The target was a DNA binding HTH domain-containing protein.

Target sequence: MTQEMHVRASQLLPDAPAVAPGQVVPLLIGATVQEIERELVLQTLARCEGNRTHAARVLGVSVRTLRNKIRQYSADGAEVPAHH

Starting minibinder: MSERARAALRQFIAASMESAALRKMSAVIRAVEAGSDEADEIDTSDLSEEARELHRIFVRILKEVKRRQ

Backbone model:
Amino acid sequence: MTQEMHVRASQLLPDAPAVAPGQVVPLLIGATVQEIERELVLQTLARCEGNRTHAARVLGVSVRTLRNKIRQYSADGAEVPAHH
Amino acid sequence: MSERARAALRQFIAASMESAALRKMSAVIRAVEAGSDEADEIDTSDLSEEARELHRIFVRILKEVKRRQ
């Protein structure tokens, strides 16, 4: 049985100085809620191997809502994970 | 947002691997965008202690970002 890895704040940026979770807040001061949502959606979609129905279920939103967001992100130039 | 900020956010979300954590993050965003105080009422008792700490930080991030918009 593989032990699940617990992620501590010191491990958020392994190739750079460790950043505590509370230190992430200053880095994001200039972001918008929409930009943060975009990253959450795209990362969830990637984990779901591009399956929009699965990603919508994980996030607790309708498939139509998710498709509309993905359409907007693609129009804005985002690289959208392909469906496997 | 800057590339440094995007990388930090990406790693923060990656640390919240549990599907339940991702669903709660989505609920926080919806509550904050709606101007609702419900973000503080999202039940996290089903999350590990590490995931609960990351959730609390995420709520703080979203509230501060929204306040500045």

All structures and all changes in binding described here were computed, not measured.

The first mutant carried p.Ser19Glu, early in binder helix 2, where the serine only grazed target Val58. Its predicted grip on the target tightened. Glu19 hydrogen-bonded to target His54 and rested against Val58, probably because the longer side chain spanned a gap that serine could not. This mutant became the template, the best design so far, on which further changes were made.

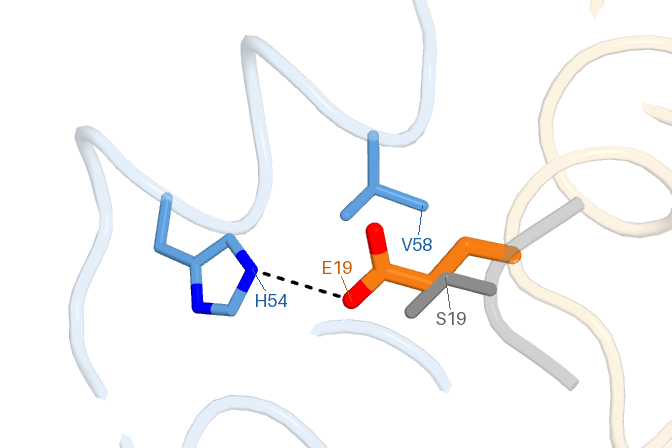
The p.Ser19Glu site, with the old side chain in gray, the new one in orange, and target His54 and Val58 in blue. Dashes in these pictures mark polar contacts in a single prediction; a bond that most other predictions lack is treated as absent in the text.

Mutant 2, p.Ile29His, replaced a helix 2 isoleucine lying against target Glu37. There was reason to expect weaker binding than with the template. The histidine still met Glu37, but binder Glu33 lost contact with target Val33. A flat, polar ring may have fitted here less well than an aliphatic side chain.

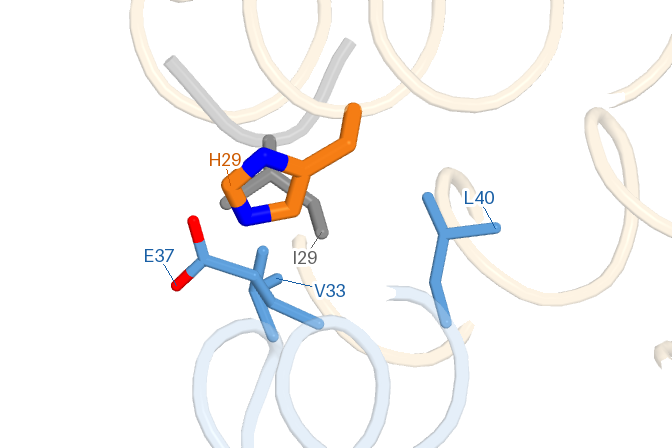
The p.Ile29His site with target Val33, Glu37 and Leu40.

Mutant 3, p.Ala7Arg, altered a helix 1 position with no lasting target contact. The modelled complex was likely no different in stability from the template's. Arginine found no steady partner either, so the change was not kept.

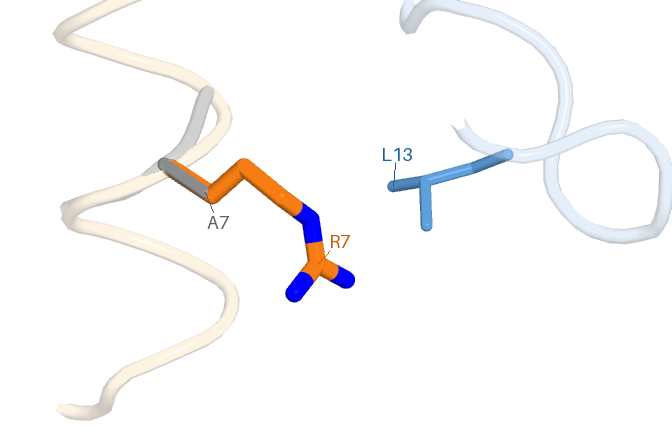
The p.Ala7Arg site with target Leu13.

In mutant 4, p.Val32Pro replaced a helix 2 valine at the fringe of target Val33. In simulations of the complex, this mutant was predicted to bind less favorably than the template. The proline made no steady contact, binder Glu33 left target Val33, and binder Gln69 lost its hydrogen bond to the Val33 backbone. Proline lacks an amide hydrogen and may have distorted the helix.

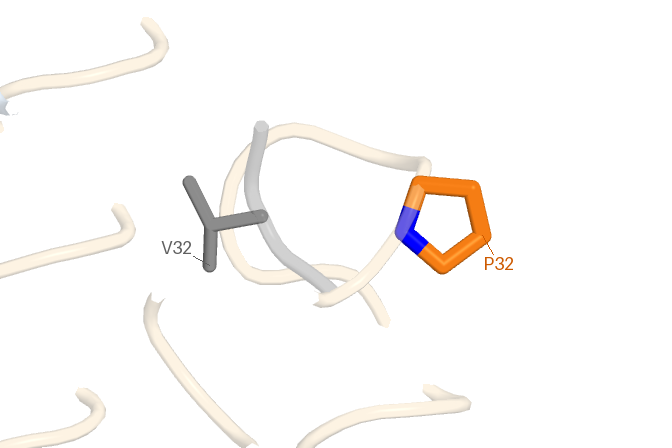
The p.Val32Pro site, with the old binder superimposed on the new pose.

Mutant 5, p.Met17Ile, changed a residue in the loop between binder helices 1 and 2 that brushed target Arg47. Its predicted grip neither tightened nor loosened. Isoleucine made equally marginal contact, and the template retained methionine.

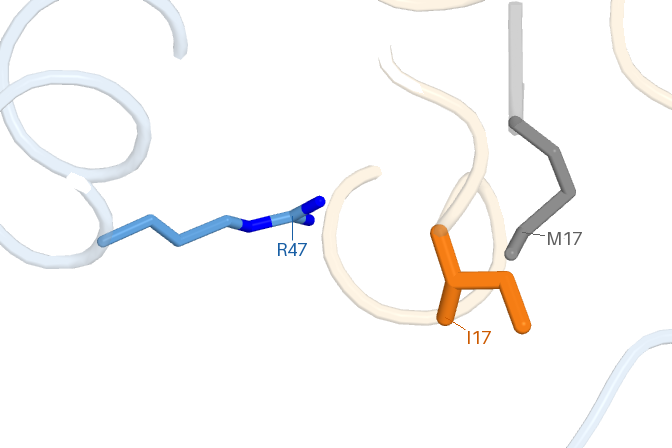
The p.Met17Ile site with target Arg47.

Mutant 6, p.Glu18Pro, altered the next loop residue, which had no steady partner on the target. Binding was expected to be weaker than the template's. Proline also stayed clear of the target, but the backbone hydrogen bond from binder Ser16 to target Arg47 disappeared. The rigid ring may have reshaped the loop.

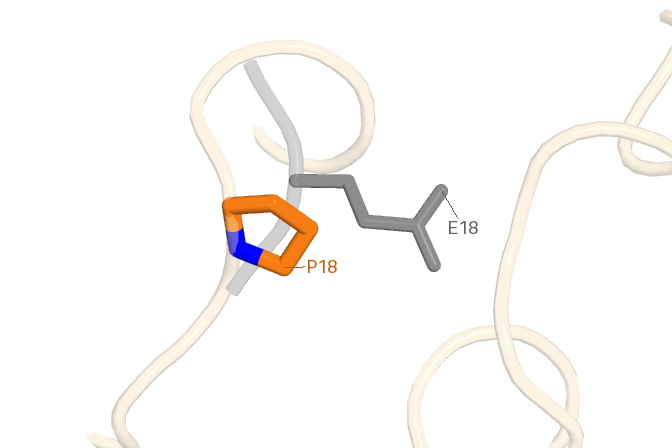
The p.Glu18Pro site, with no target residue near enough to be drawn.

Mutant 7, p.Phe12Met, replaced a helix 1 aromatic ring set against target Pro21. The predicted complex was likely looser than with the template. Methionine held no steady contact, suggesting that a flexible chain could not replace the broad face that phenylalanine offered the proline ring.

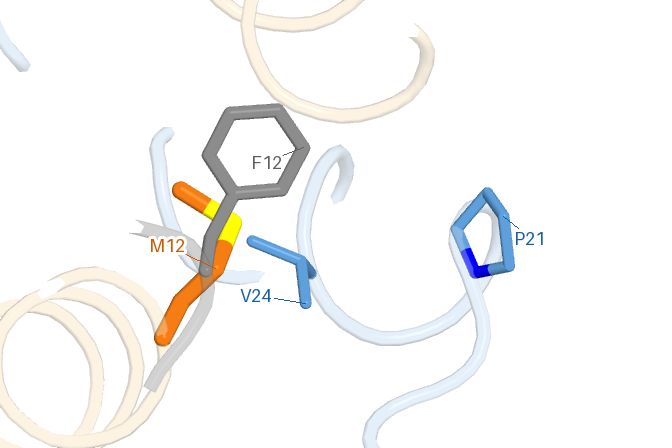
The p.Phe12Met site with target Pro21 and Val24.

Mutant 8 carried p.Ser26Thr in helix 2, where the serine nestled against target Leu59 and hydrogen-bonded to its backbone. In simulations, the mutant was predicted to bind less favorably than the template. Threonine kept the hydrogen bond but not the close packing, perhaps because the site had little room for an added methyl group.

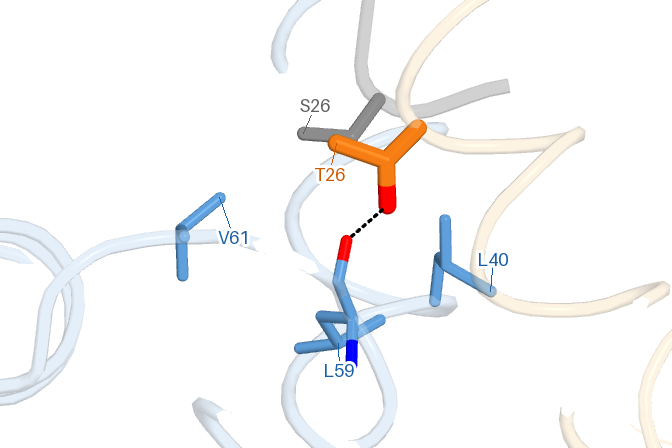
The p.Ser26Thr site with target Leu40, Leu59 and Val61.

Mutant 9, p.Glu33Thr, removed a helix 2 glutamate that touched target Val33 but lay near the like charge of target Glu37. The computed grip was about the same as the template's. Threonine removed the charge conflict yet scarcely reached Val33, and the two effects may have cancelled. The change was not kept.

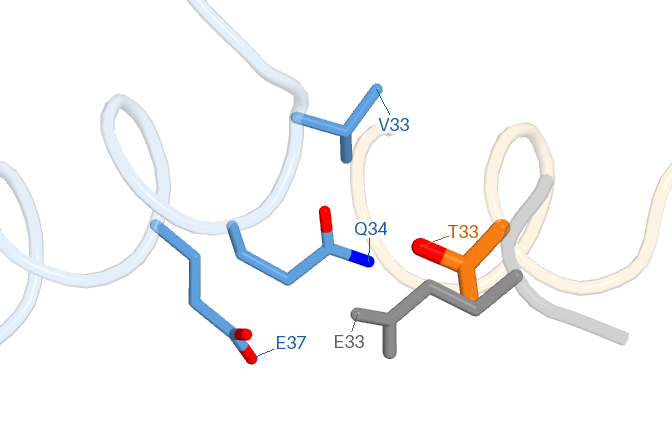
The p.Glu33Thr site with target Val33, Gln34 and Glu37.

Mutant 10 combined p.Arg6Asp + p.Arg10Thr + p.Glu33Gln. In helix 1, Arg6 had touched target Glu39 while lying near target Arg38, and Arg10 had formed a salt bridge with Glu39 and contacted target Gln43. Binder Glu33 had sat by target Val33 and Glu37. There was reason to expect much weaker binding. Asp6 placed a negative charge beside Glu39, Thr10 offered Glu39 only a hydrogen bond, and Gln33 hydrogen-bonded to Glu37. Binder Met1 also lost its backbone hydrogen bond to target Glu35. Poorer charge pairing around Glu39 was a plausible cause, although no change was isolated.

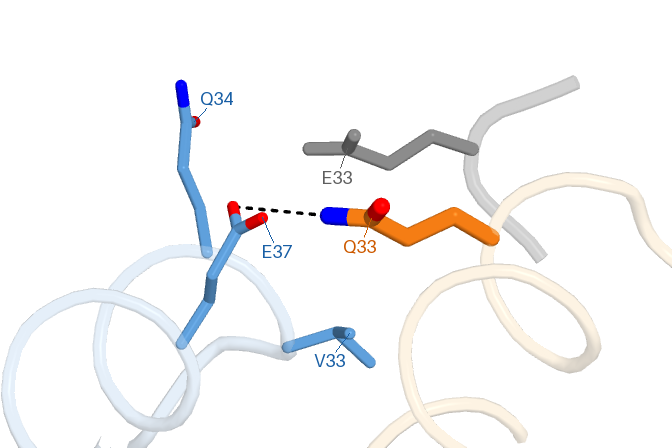
The p.Glu33Gln site in mutant 10, with target Val33, Gln34 and Glu37.

Mutant 11 combined p.Ala5Gly + p.Ala7Arg + p.Ile29Val. Binder Ala5, in helix 1, had touched target Leu28, Ala7 had lacked a partner, and Ile29 had leaned on target Glu37. The predicted complex was likely no different from the template's. Gly5 only skimmed target Leu27 and Leu28, Arg7 remained free, and Val29 preserved the Glu37 contact. A smaller aliphatic residue thus seemed acceptable at position 29, but the template was unchanged.

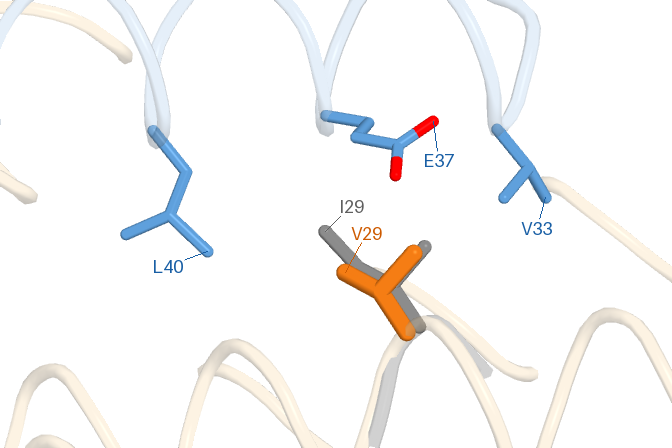
The p.Ile29Val site in mutant 11, with target Val33, Glu37 and Leu40.

Mutant 12 combined p.Met1Trp + p.Gln11Phe + p.Ile57Leu. The binder's N-terminal methionine had lain against target Ala31 and Glu35, with a backbone hydrogen bond to the latter. Gln11 in helix 1 had lacked steady contacts, and Ile57 in helix 4 had touched target Pro21. In simulations, this mutant was predicted to bind far less favorably than the template. Trp1 additionally reached target Leu28 but lost the hydrogen bond, Phe11 found no partner, and Leu57 still met Pro21. These contacts did not readily explain so large a decline.

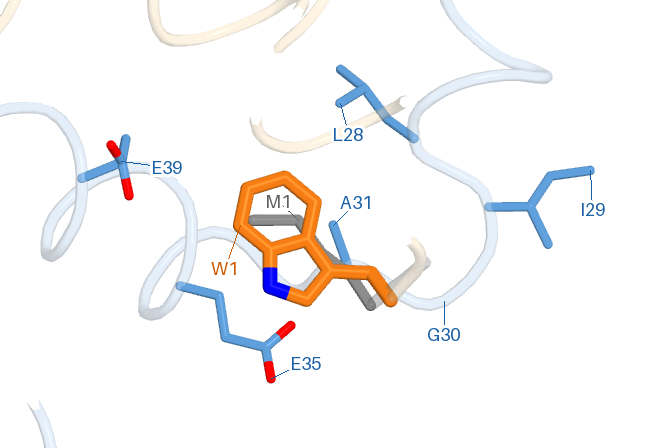
The p.Met1Trp site in mutant 12, with target Leu28, Ile29, Gly30, Ala31, Glu35 and Glu39.

Mutant 13 combined p.Ser16Ala + p.Glu33Lys + p.Arg68Ala. Binder Ser16 had hydrogen-bonded through its backbone to target Arg47, Glu33 had sat by target Val33 and Glu37, and Arg68 in helix 4 had rested on target Ile29. The predicted grip tightened. Ala16 retained the backbone bond, Ala68 scarcely reached Ile29, and binder Val65 gained contact with target Leu28. Lys33 kept the Val33 contact and formed a salt bridge with Glu37, despite lying near target Lys69. Turning repulsion into attraction was a likely contributor, but it was not tested alone. All three changes entered the template.

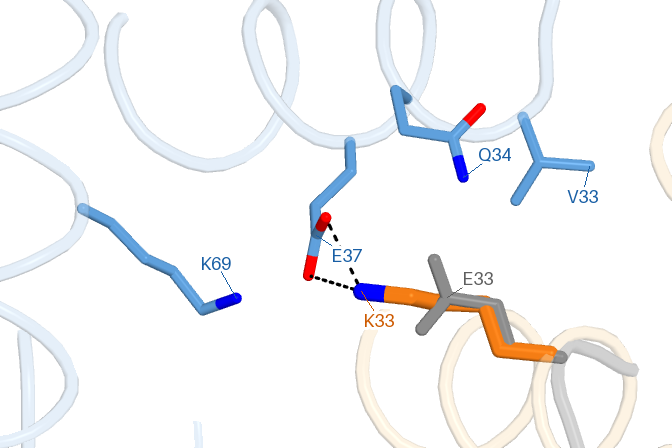
The p.Glu33Lys site in mutant 13, with target Val33, Gln34, Glu37 and Lys69.

Mutant 14, p.Ile13Ala, shortened a helix 1 residue that fitted against target Glu39, Leu40 and Gln43 and made a backbone hydrogen bond to target Arg47. Binding was expected to be much weaker than with the new template. Alanine reached only Gln43, and Arg47 bonded to the backbone of binder Met17 instead. The missing nonpolar bulk probably left a gap in the interface.

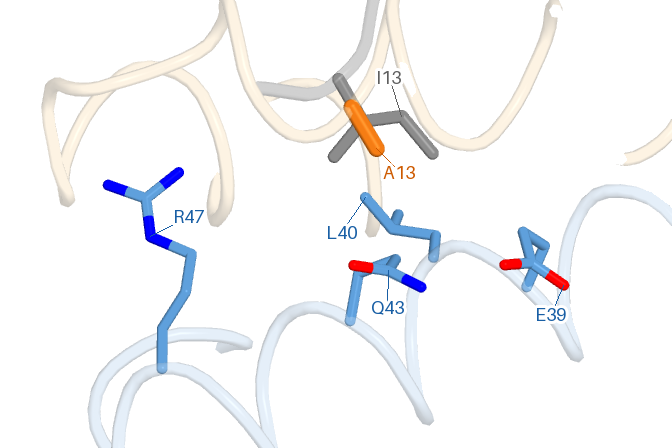
The p.Ile13Ala site with target Glu39, Leu40, Gln43 and Arg47.

Mutant 15, p.Glu19Ser, restored the original serine in place of the glutamate that engaged target His54 and Val58. The modelled complex was likely far looser than with the template. Ser19 made no steady contact, and binder Ile13, Ala16 and Leu22 all lost their interactions with target Arg47, while binder Met17 moved onto target Gln43 and Thr44. Glu19 therefore appeared to help hold this whole region in position.

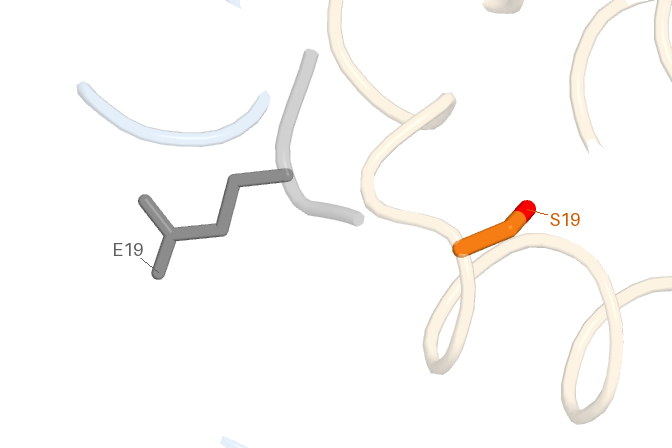
The p.Glu19Ser site, with the old binder superimposed on the new pose.

Mutant 16 combined p.Leu22Met + p.Arg30Tyr + p.Ile57Arg. In helix 2, Leu22 had contacted target Arg47 and Val58, and Arg30 had hydrogen-bonded to the backbone of target Leu59. Binder Ile57 had touched target Pro21. In simulations, the computed binding was far less favorable than the template's. Met22 added contacts with target Leu40 and Thr44, but Tyr30 had no steady partner. Arg57 stayed on Pro21, while its helix 4 neighbors Leu54 and Ile61 parted from target Pro21 and Leu28, respectively. The lost hydrogen bond and the disturbed nonpolar packing could both have contributed.

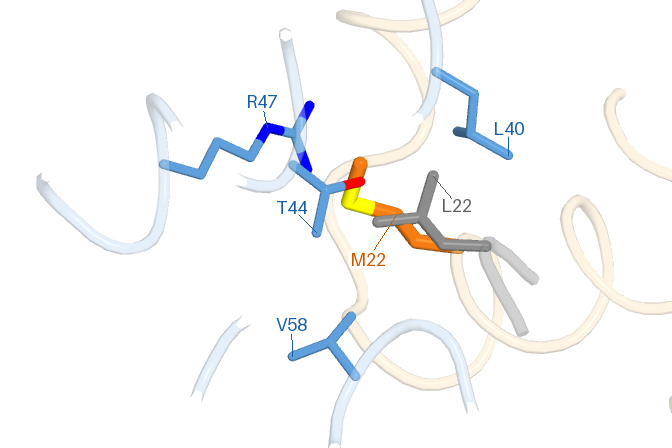
The p.Leu22Met site in mutant 16, with target Leu40, Thr44, Arg47 and Val58.

Mutant 17, p.Glu64Asp, shortened a helix 4 residue lying against target Val25. The predicted grip neither tightened nor loosened. Aspartate only grazed Val25, suggesting that this contact mattered little, and the template kept glutamate.

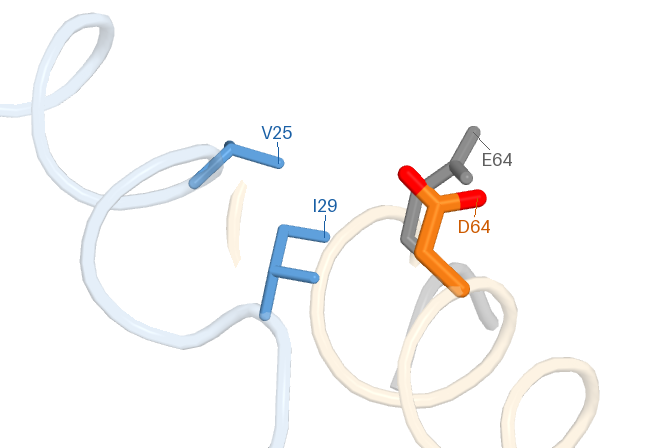
The p.Glu64Asp site with target Val25 and Ile29.

Mutant 18 combined p.Ala16Leu + p.Glu19Asp + p.Leu22Met. Binder Ala16 had bonded to target Arg47 through its backbone, Glu19 had engaged target His54 and Val58, and Leu22 had touched Arg47 and Val58. There was reason to expect weaker binding. Leu16 kept the backbone bond, whereas Asp19 retained Val58 but not His54. Met22 exchanged Arg47 for target Leu40 and Thr44, and binder Met25 lost Leu40. Aspartate may have been too short to reach His54, although the other changes could have shared responsibility.

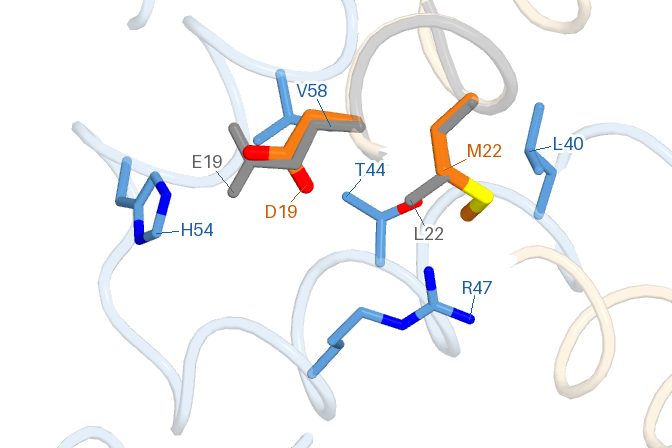
The p.Leu22Met and p.Glu19Asp sites in mutant 18, with target Leu40, Thr44, Arg47, His54 and Val58.

Mutant 19, p.Glu19Tyr, substituted an aromatic residue for the glutamate paired with target His54 and Val58. The predicted complex was likely far looser than with the template. Tyrosine made no steady contact and, as with serine, binder Ile13, Ala16 and Leu22 disengaged from target Arg47. Length alone seemed insufficient, pointing to a need for a well-placed carboxylate.

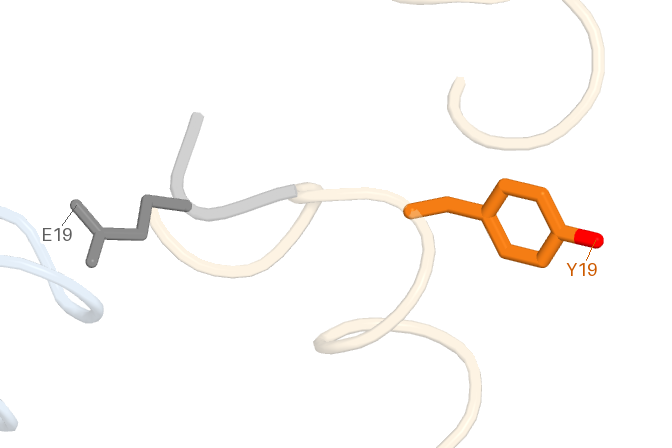
The p.Glu19Tyr site, with the old binder superimposed on the new pose.

The best design overall was mutant 13, which carried p.Ser16Ala + p.Ser19Glu + p.Glu33Lys + p.Arg68Ala relative to the start. It was predicted to bind more strongly than the starting design, and its interface was modelled with confidence.

Final minibinder: MSERARAALRQFIAAAMEEAALRKMSAVIRAVKAGSDEADEIDTSDLSEEARELHRIFVRILKEVKRAQ

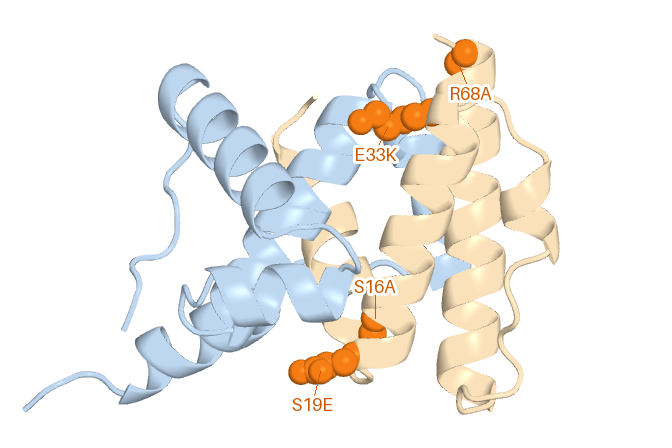
The final complex, with the target in pale blue, the binder in pale orange, and side chains differing from the start as orange spheres.

Taken together, the predictions favored a binder with nonpolar bulk at Ile13 against target Leu40 and its neighbors, an aromatic Phe12 against target Pro21, and an aliphatic residue at position 29. Binder Leu9, Phe58, Ile61, Leu62 and Val65, which were never varied, covered the hydrophobic surface around target Leu28, Val33 and Ile36. Among polar positions, the predictions favored glutamate at binder position 19 for target His54 and a small serine at 26 for the backbone of target Leu59. Evidence from combined changes also supported basic residues at binder positions 10 and 33, opposite target Glu39 and Glu37, and arginine at 30 for the Leu59 backbone. Binder positions 7, 17 and 64 tolerated the substitutions tried. The predictions argued against proline at binder positions 18 and 32, truncation of Ile13, replacement of Glu19 and, less directly, added negative charge near target Glu39 or disruption of the loop backbone's bonding to target Arg47.